The target is a TfoX N-terminal domain-containing protein from Promicromonospora.

Target sequence: MAYDLALADEIRSVLDGEPELTERRMFGGLAFLVNGHLAVGVRGSGIIVRVGADAAEELVRTTAATRAMMGARVMTGWLDVGADSLGTEAELSAWVRRGVGYARSLPPK

Starting minibinder sequence: PYNKEAMYRFGDEQFKRVAAAVNANGGTAIAKKLLLDFISEKRFLMSLLRKKVRGASQAEKDAKFEEFKQALSAFADSVIRAIRSQ

Structure prediction before any mutation:
């Protein structure tokens, strides 16, 4: 598997009851979409989270998150969050909800 | 008694025990690897518990929750001992 199945299941648990939630294989793993917008991806043992370009600049400075990469290219507006930053439910939920919040701020598809 | 919030609270408690042992160890590469192994197993056991309790009576949910707590705390103890022996 290209992504952590138990982590994906935990994200499903965090997002239980979230309206307009869908899943799609992407990024070499699994992506969660809300209202058709990519919000969170499970990749390897961690996640990538869409927060937007401005928030990404701030969060890279203030957290352990790093810029998400697709090969050698920076995924602008996305952060890579390692498993060791997702050890509690609160930590995982906070990151997942940042991505969902950003995706819901976008015009519906 | 079992509910989803109680499960997560217990998981967080056990994670914090292991993380504290890593910090006391000085955060060596081996200790950090053991922490990641713990996180992976914790997620697996929580996923299994959620599946086992689906559609179960409250009495059965509580029994499965006790089994989960015993398994996870025993694994946390084992990981902490391994970290301390480094």
């Amino acid at each position: 598997m290209a992504y952590d199945l138990a982590l994906a299941d935990e994200i499903r648990s965090v997002l239980d009851g979230e309206p307009e939630l869908t899943e799609r294989r992407m990024f070499g793993g699994l992506a969660f979409l809300v209202n058709g917008h990519l919000a969170v991806g499970v990749r390897g043992s961690g996640i990538i989270v869409r927060v937007g370009a401005d928030a990404a600049e701030e969060l890279v400075r203030t957290t352990a998150a790093t810029r998400a990469m697709m090969g050698a290219r920076v995924m602008t507006g996305w952060l890579d969050v390692g498993a060791d930053s997702l050890g509690t439910e609160a930590e995982l939920s906070a990151w997942v909800r940042r991505g969902v919040g950003y995706a819901r701020s976008l015009p519906p598809k | 008694p079992y509910n989803k919030e109680a499960m997560y609270r217990f998981g967080d408690e056990q994670f914090k025990r292991v993380a504290a042992a890593v910090n006391a160890n000085g955060g060596t590469a081996i200790a950090k690897k053991l922490l990641l192994d713990f996180i992976s197993e914790k997620r697996f056991l929580m996923s299994l518990l959620r599946k086992k309790v689906r559609g179960a009576s409250q009495a059965e949910k509580d029994a499965k929750f006790e089994e989960f707590k015993q398994a996870l705390s025993a694994f946390a103890d084992s990981v902490i001992r391994a970290i301390r022996s480094q």

All structures and outcomes here are computed predictions, with no experimental measurement behind them.

The first mutant changes the binder's phenylalanine 44 to lysine, in helix 2, and is predicted to boost binding greatly. Either side chain only grazes target Ala6, although the neighboring binder Arg43 now packs against that alanine. Lysine may suit this acidic face of the target better than an aromatic ring does, but its direct contacts do not explain so large a gain. This mutant becomes the parent sequence.

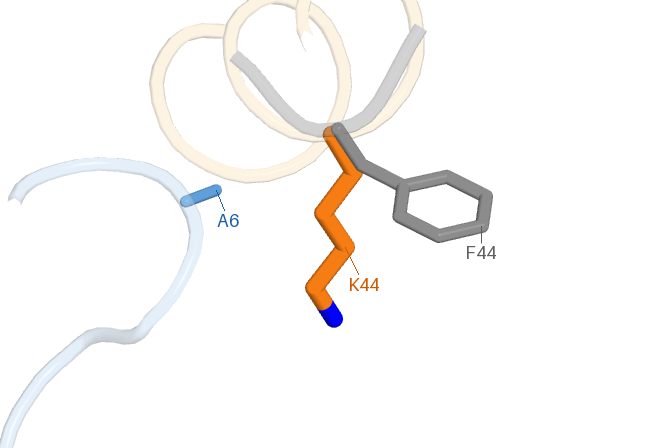
Phenylalanine 44 to lysine beside target Ala6, with the old side chain gray, the new one orange and the target blue. These views use one predicted model apiece and draw its polar contacts as dashes; some don't hold up in repeat predictions, and the text doesn't count them.

Changing tyrosine 8 to leucine, isoleucine 39 to valine and serine 47 to threonine gives a much poorer predicted binder. In helix 1, leucine still rests against target Glu89 but lacks tyrosine's packing with Glu10 and hydrogen bond to Ser13. In helix 2, position 39 leaves target Gly87, and position 47 loses its hydrogen bond to target Asp9, whose salt bridge with binder Arg50 also breaks. The lost polar contacts probably matter, though no single mutation can be blamed. The parent sequence stays.

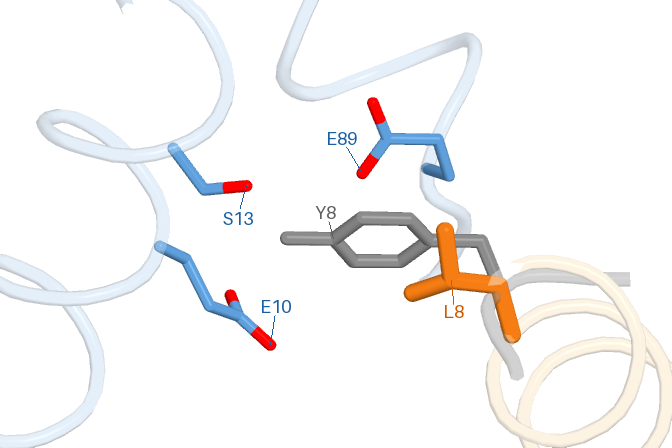
Tyrosine 8 to leucine, with target Glu10, Ser13 and Glu89.

Mutating leucine 48 to glutamine leaves predicted binding about the same. Neither residue at this helix 2 position makes a stable contact with the target, which may be why a polar amide can replace a hydrophobic group. The mutation is not kept.

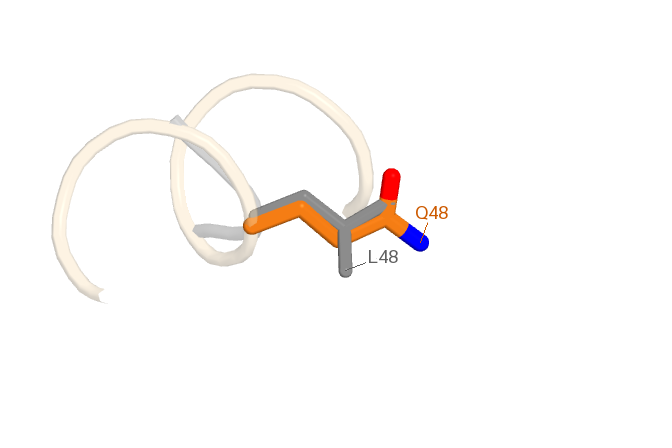
Leucine 48 to glutamine, with no target residue near enough to draw.

The next mutant combines phenylalanine 15 to serine, arginine 43 to glutamate and serine 47 to isoleucine, and is predicted to diminish binding sharply. In the parent sequence, Phe15 covers target Gly87 and Thr88, Arg43 forms a salt bridge with target Glu10, and Ser47 hydrogen-bonds to target Asp9. Reversing a positive charge beside these acids is plausibly costly, but the mutant cannot be placed reliably, so its contacts are unknown. It is set aside.

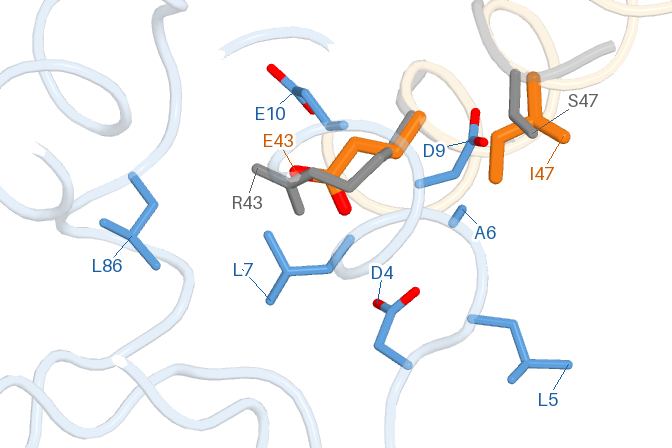
Arginine 43 to glutamate and serine 47 to isoleucine, overlaid on the parent pose near target Ala6, Leu7, Asp9 and Glu10.

On its own, phenylalanine 15 to arginine makes a poorer predicted binder. Arginine still lies against target Gly87 and Thr88, but binder Asp12, a turn away in helix 1, loses its packing with Thr88 and its hydrogen bond to the target's Glu89 backbone. The flat ring may seat the helix on this loop better than a flexible, charged chain does. Phe15 is retained.

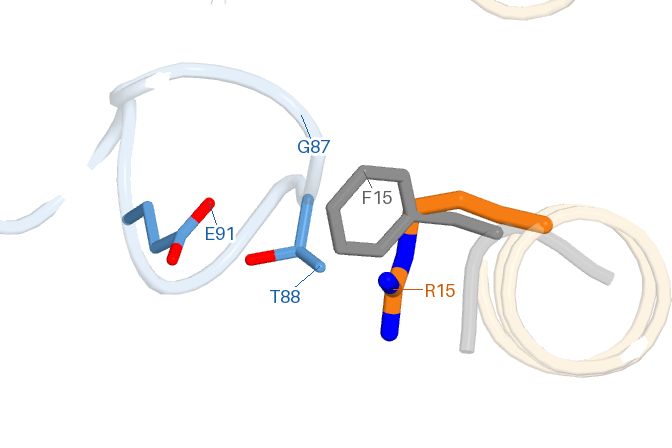
Phenylalanine 15 to arginine, with target Gly87, Thr88 and Glu91.

Shortening leucine 36 to alanine, in helix 2, is predicted to diminish binding. Leucine reaches target Ala83 and Asp84, whereas alanine's methyl group makes no lasting contact. The lost packing is the likely cost, and leucine stays.

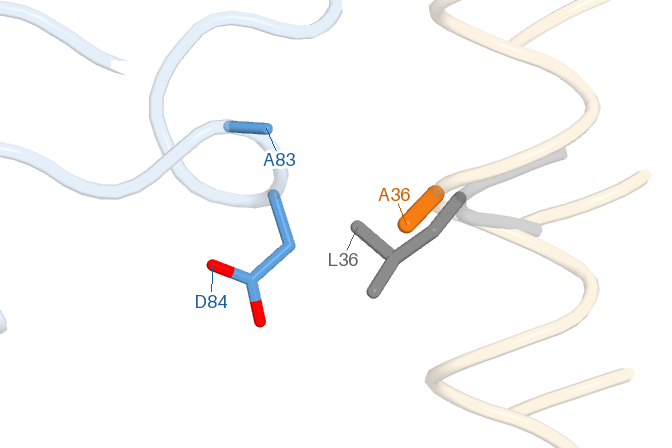
Leucine 36 to alanine, with target Ala83 and Asp84.

Together, proline 1 to serine, tyrosine 8 to aspartate and leucine 48 to arginine yield a much better predicted binder. Positions 1 and 48 have no stable target contact before or after. Asp8 gives up tyrosine's contacts with target Glu10 and Ser13 and packs against Glu89, despite their like charges. Meanwhile, binder Arg43 trades its salt bridge with target Glu10 for one with Asp4 and gains a hydrogen bond to the target's Ser45 backbone. That rearrangement may help, but the gain cannot be assigned to any one mutation. All three enter the parent sequence.

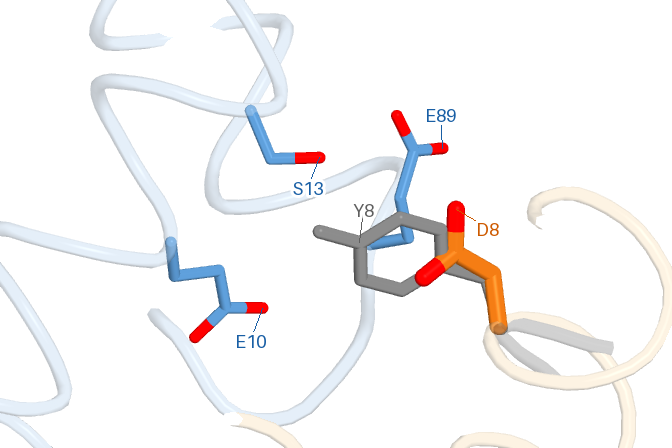
Tyrosine 8 to aspartate, with target Glu10, Ser13 and Glu89.

Changing arginine 50 to glycine is predicted to diminish binding greatly. Arginine forms a salt bridge with target Asp9 and lies along Glu10 and Ser13, and glycine keeps none of this. Glycine may also loosen helix 2. Binder Arg43 regains its bridge to target Glu10, evidently without making up the loss, so Arg50 stays.

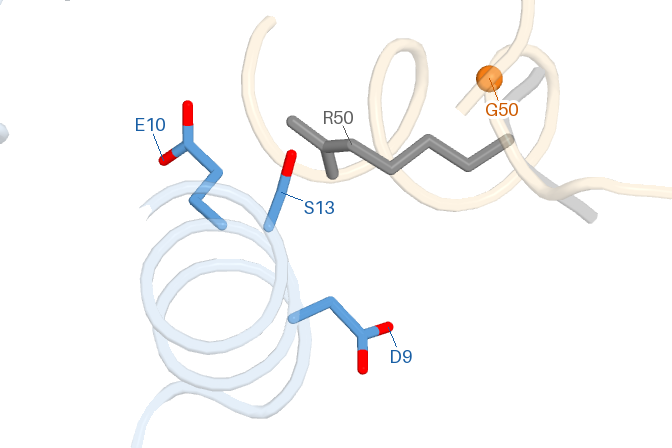
Arginine 50 to glycine, with target Asp9, Glu10 and Ser13.

The mutant carrying aspartate 8 to histidine is a poorer predicted binder. Histidine keeps the packing against target Glu89 and removes the like-charge pairing, while binder Lys4 gains hydrogen bonding to target Ser13. These changes look favorable, so the contacts do not explain the result. Asp8 is kept.

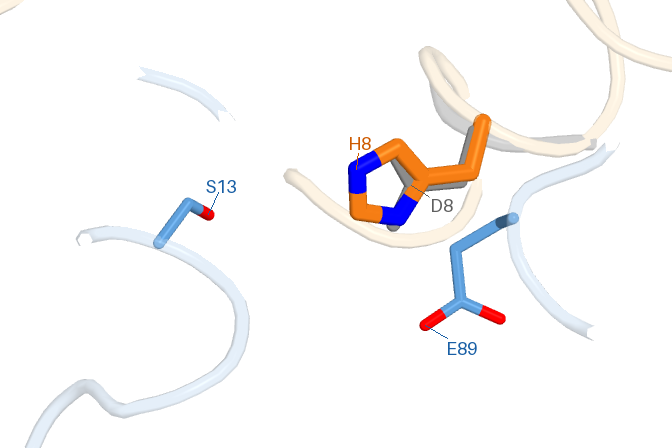
Aspartate 8 to histidine, with target Ser13 and Glu89.

Lengthening aspartate 12 to glutamate is predicted to diminish binding. Glutamate still touches target Thr88 but loses the hydrogen bond to the Glu89 backbone. Binder Arg43 also shifts from target Asp4 and Ser45 back to Glu10, and a new salt bridge from binder Lys4 to target Glu89 does not compensate. Since the charge is unchanged, aspartate's shorter reach probably fits the loop better, and it remains.

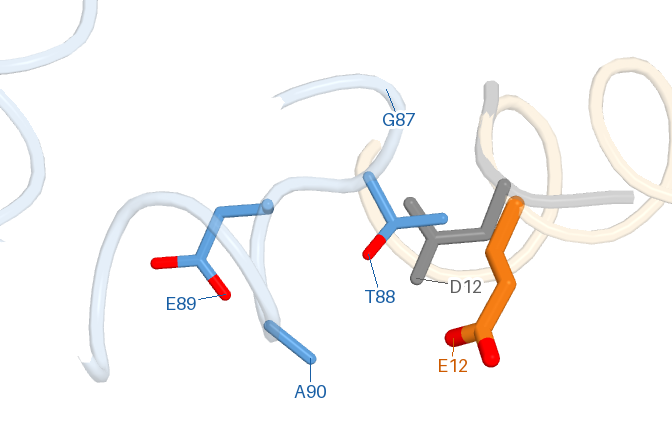
Aspartate 12 to glutamate, with target Gly87, Thr88, Glu89 and Ala90.

Combining aspartate 12 to glycine, phenylalanine 15 to isoleucine and lysine 44 to leucine produces a far poorer predicted binder. No dependable arrangement of the complex emerges. The mutations replace the helix 1 side chains that hold target Gly87 through Glu89 and remove the lysine favored earlier, any of which could contribute. None is carried forward.

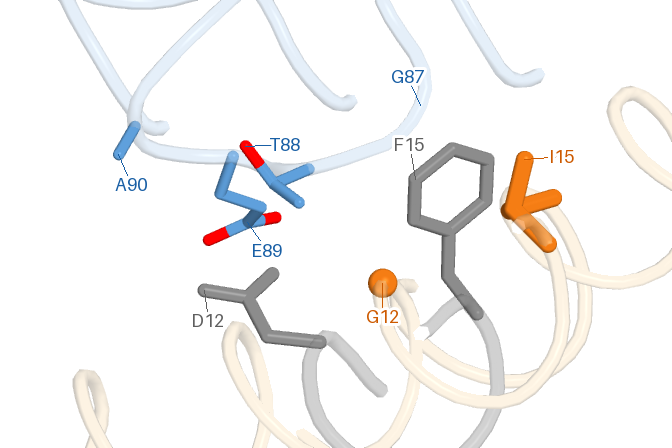
Aspartate 12 to glycine and phenylalanine 15 to isoleucine, with target Gly87 through Ala90.

A mutant with lysine 4 to asparagine, aspartate 12 to threonine and leucine 36 to tryptophan is predicted to diminish binding severely. The original residues meet target Ser13, the Thr88 and Glu89 pair, and Asp84, respectively, while the mutant's position on the target is uncertain. Tryptophan might be too bulky and threonine might miss the backbone hydrogen bond, but these effects cannot be separated. The parent sequence is unchanged.

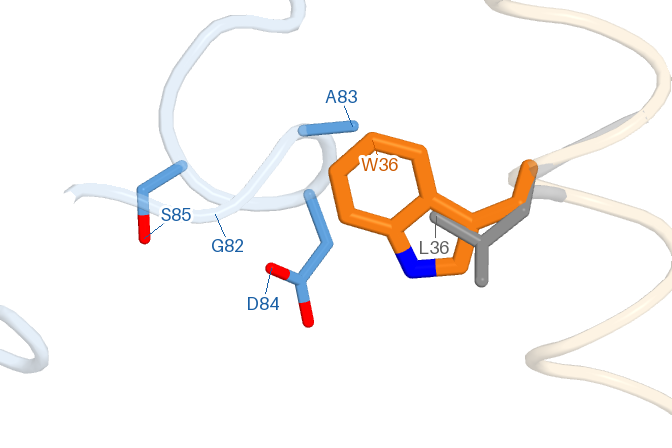
Leucine 36 to tryptophan, overlaid on the parent pose near target Gly82 through Ser85.

Trimming the binder's isoleucine 83 to valine makes essentially no difference to predicted binding. This helix 3 position does not steadily engage the target with either residue, and both are branched and hydrophobic. Isoleucine stays.

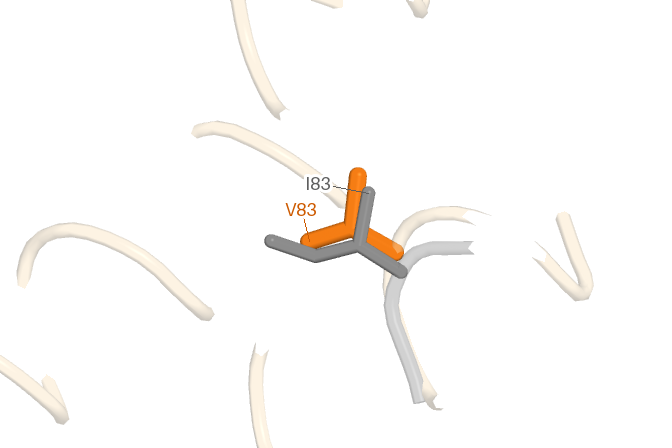
Isoleucine 83 to valine, with no target residue close enough to show.

With lysine 4 to leucine, aspartate 8 to glutamate and serine 47 to isoleucine, the design is a much poorer predicted binder. Leu4 loses touch with target Ser13, and Glu8 remains near the like charge of target Glu89 without packing against it. Ile47 still meets target Ala6 and Asp9 but has no hydroxyl for the hydrogen bond, and binder Arg50 loses its bridge to Asp9. The mutant containing Thr47 shows the same paired loss, hinting that serine helps organize this patch, though neither mutant isolates position 47. These mutations are dropped.

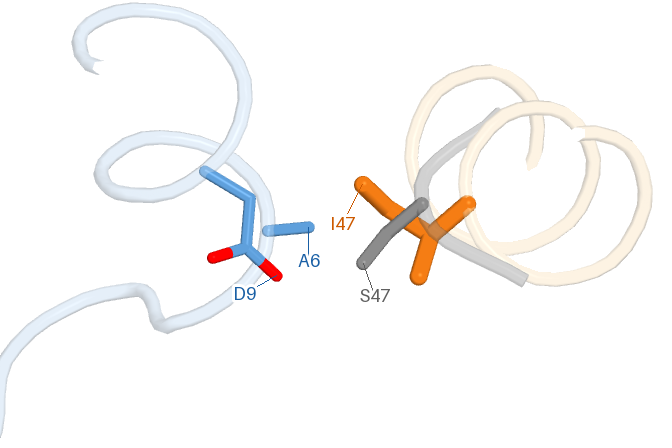
Serine 47 to isoleucine, with target Ala6 and Asp9.

Changing aspartate 12 to leucine, arginine 43 to leucine and arginine 50 to methionine is predicted to diminish binding by a wide margin. These hydrophobic side chains cannot reproduce the salt bridges to target Asp4 and Asp9 or the hydrogen bonds to the target backbone at Ser45 and Glu89. That may be why no convincing binding mode is found. The parent sequence stands.

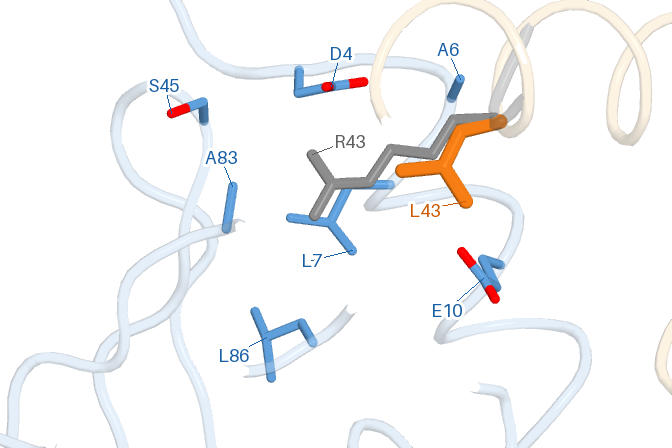
Arginine 43 to leucine, overlaid on the parent pose near target Asp4, Leu7, Glu10 and Ser45.

The combination of lysine 4 to serine, aspartate 12 to alanine and phenylalanine 15 to leucine is a far poorer predicted binder. Ser4 no longer reaches target Ser13, Ala12 only brushes target Thr88 and loses the backbone hydrogen bond, and Leu15 covers target Gly87 alone. Binder Arg50 also loses its bridge to target Asp9, suggesting that smaller side chains on helix 1 can unsettle helix 2. The mutant is discarded.

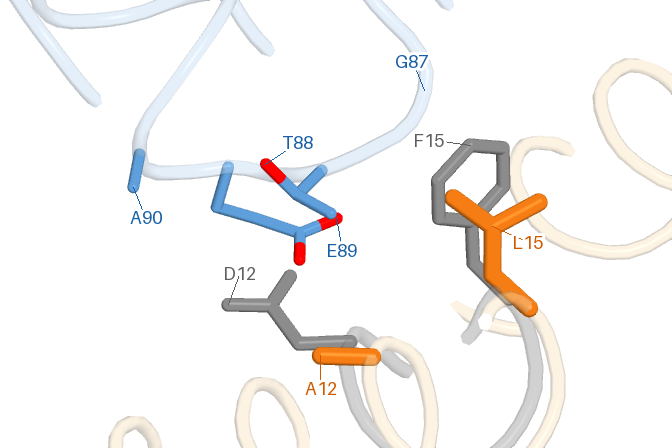
Phenylalanine 15 to leucine and aspartate 12 to alanine, with target Gly87 through Ala90.

Mutating lysine 16 to isoleucine, arginine 43 to proline and lysine 44 to leucine is predicted to diminish binding steeply. The lysines only skim target Thr88 and Ala6, but Arg43 engages target Asp4, Leu7 and Ser45. Proline could distort helix 2, and every mutation here removes a positive charge near an acidic surface. Without a reliable model of the complex, these remain possibilities. The mutations are not adopted.

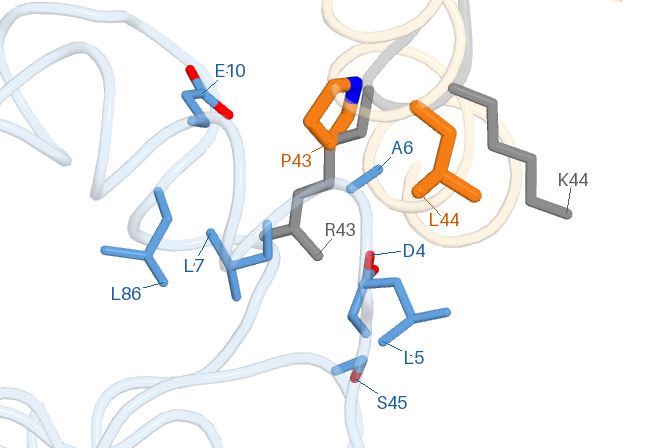
Arginine 43 to proline and lysine 44 to leucine, overlaid on the parent pose near target Asp4, Ala6, Leu7 and Ser45.

The best design overall carries proline 1 to serine, tyrosine 8 to aspartate, phenylalanine 44 to lysine and leucine 48 to arginine. It is a far better predicted binder than the start, with a confidently modelled interface.

Final sequence: SYNKEAMDRFGDEQFKRVAAAVNANGGTAIAKKLLLDFISEKRKLMSRLRKKVRGASQAEKDAKFEEFKQALSAFADSVIRAIRSQ

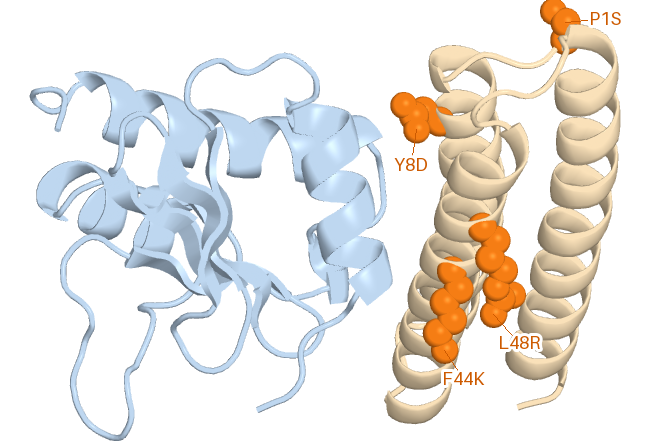
The whole final complex, with the target pale blue, the binder pale orange and side chains that differ from the start as orange spheres.

Against this target, the predictions favor a binder whose helix 2 brings positive charge to an acidic surface. Arg43 pairs with target Asp4, Arg50 pairs with target Asp9, and the small hydroxyl side chain of binder Ser47 also holds Asp9. Lysine is preferred over phenylalanine at binder position 44 despite little direct contact, and position 36 benefits from leucine's reach to target Asp84.

Along target Gly87 through Glu89, the predictions favor an aromatic ring at binder position 15 and a short aspartate at 12, accompanied by a hydrogen bond to the target backbone from binder Lys42, which is never varied. Aspartate is preferred over histidine at position 8 for unclear reasons, while positions 48 and 83 tolerate the single mutations tried. The changes to avoid are stripping back the side chain at 36 or 50, lengthening Asp12 and placing arginine at 15. On the evidence of combined mutants only, replacing Arg43 or Ser47 also looks unfavorable.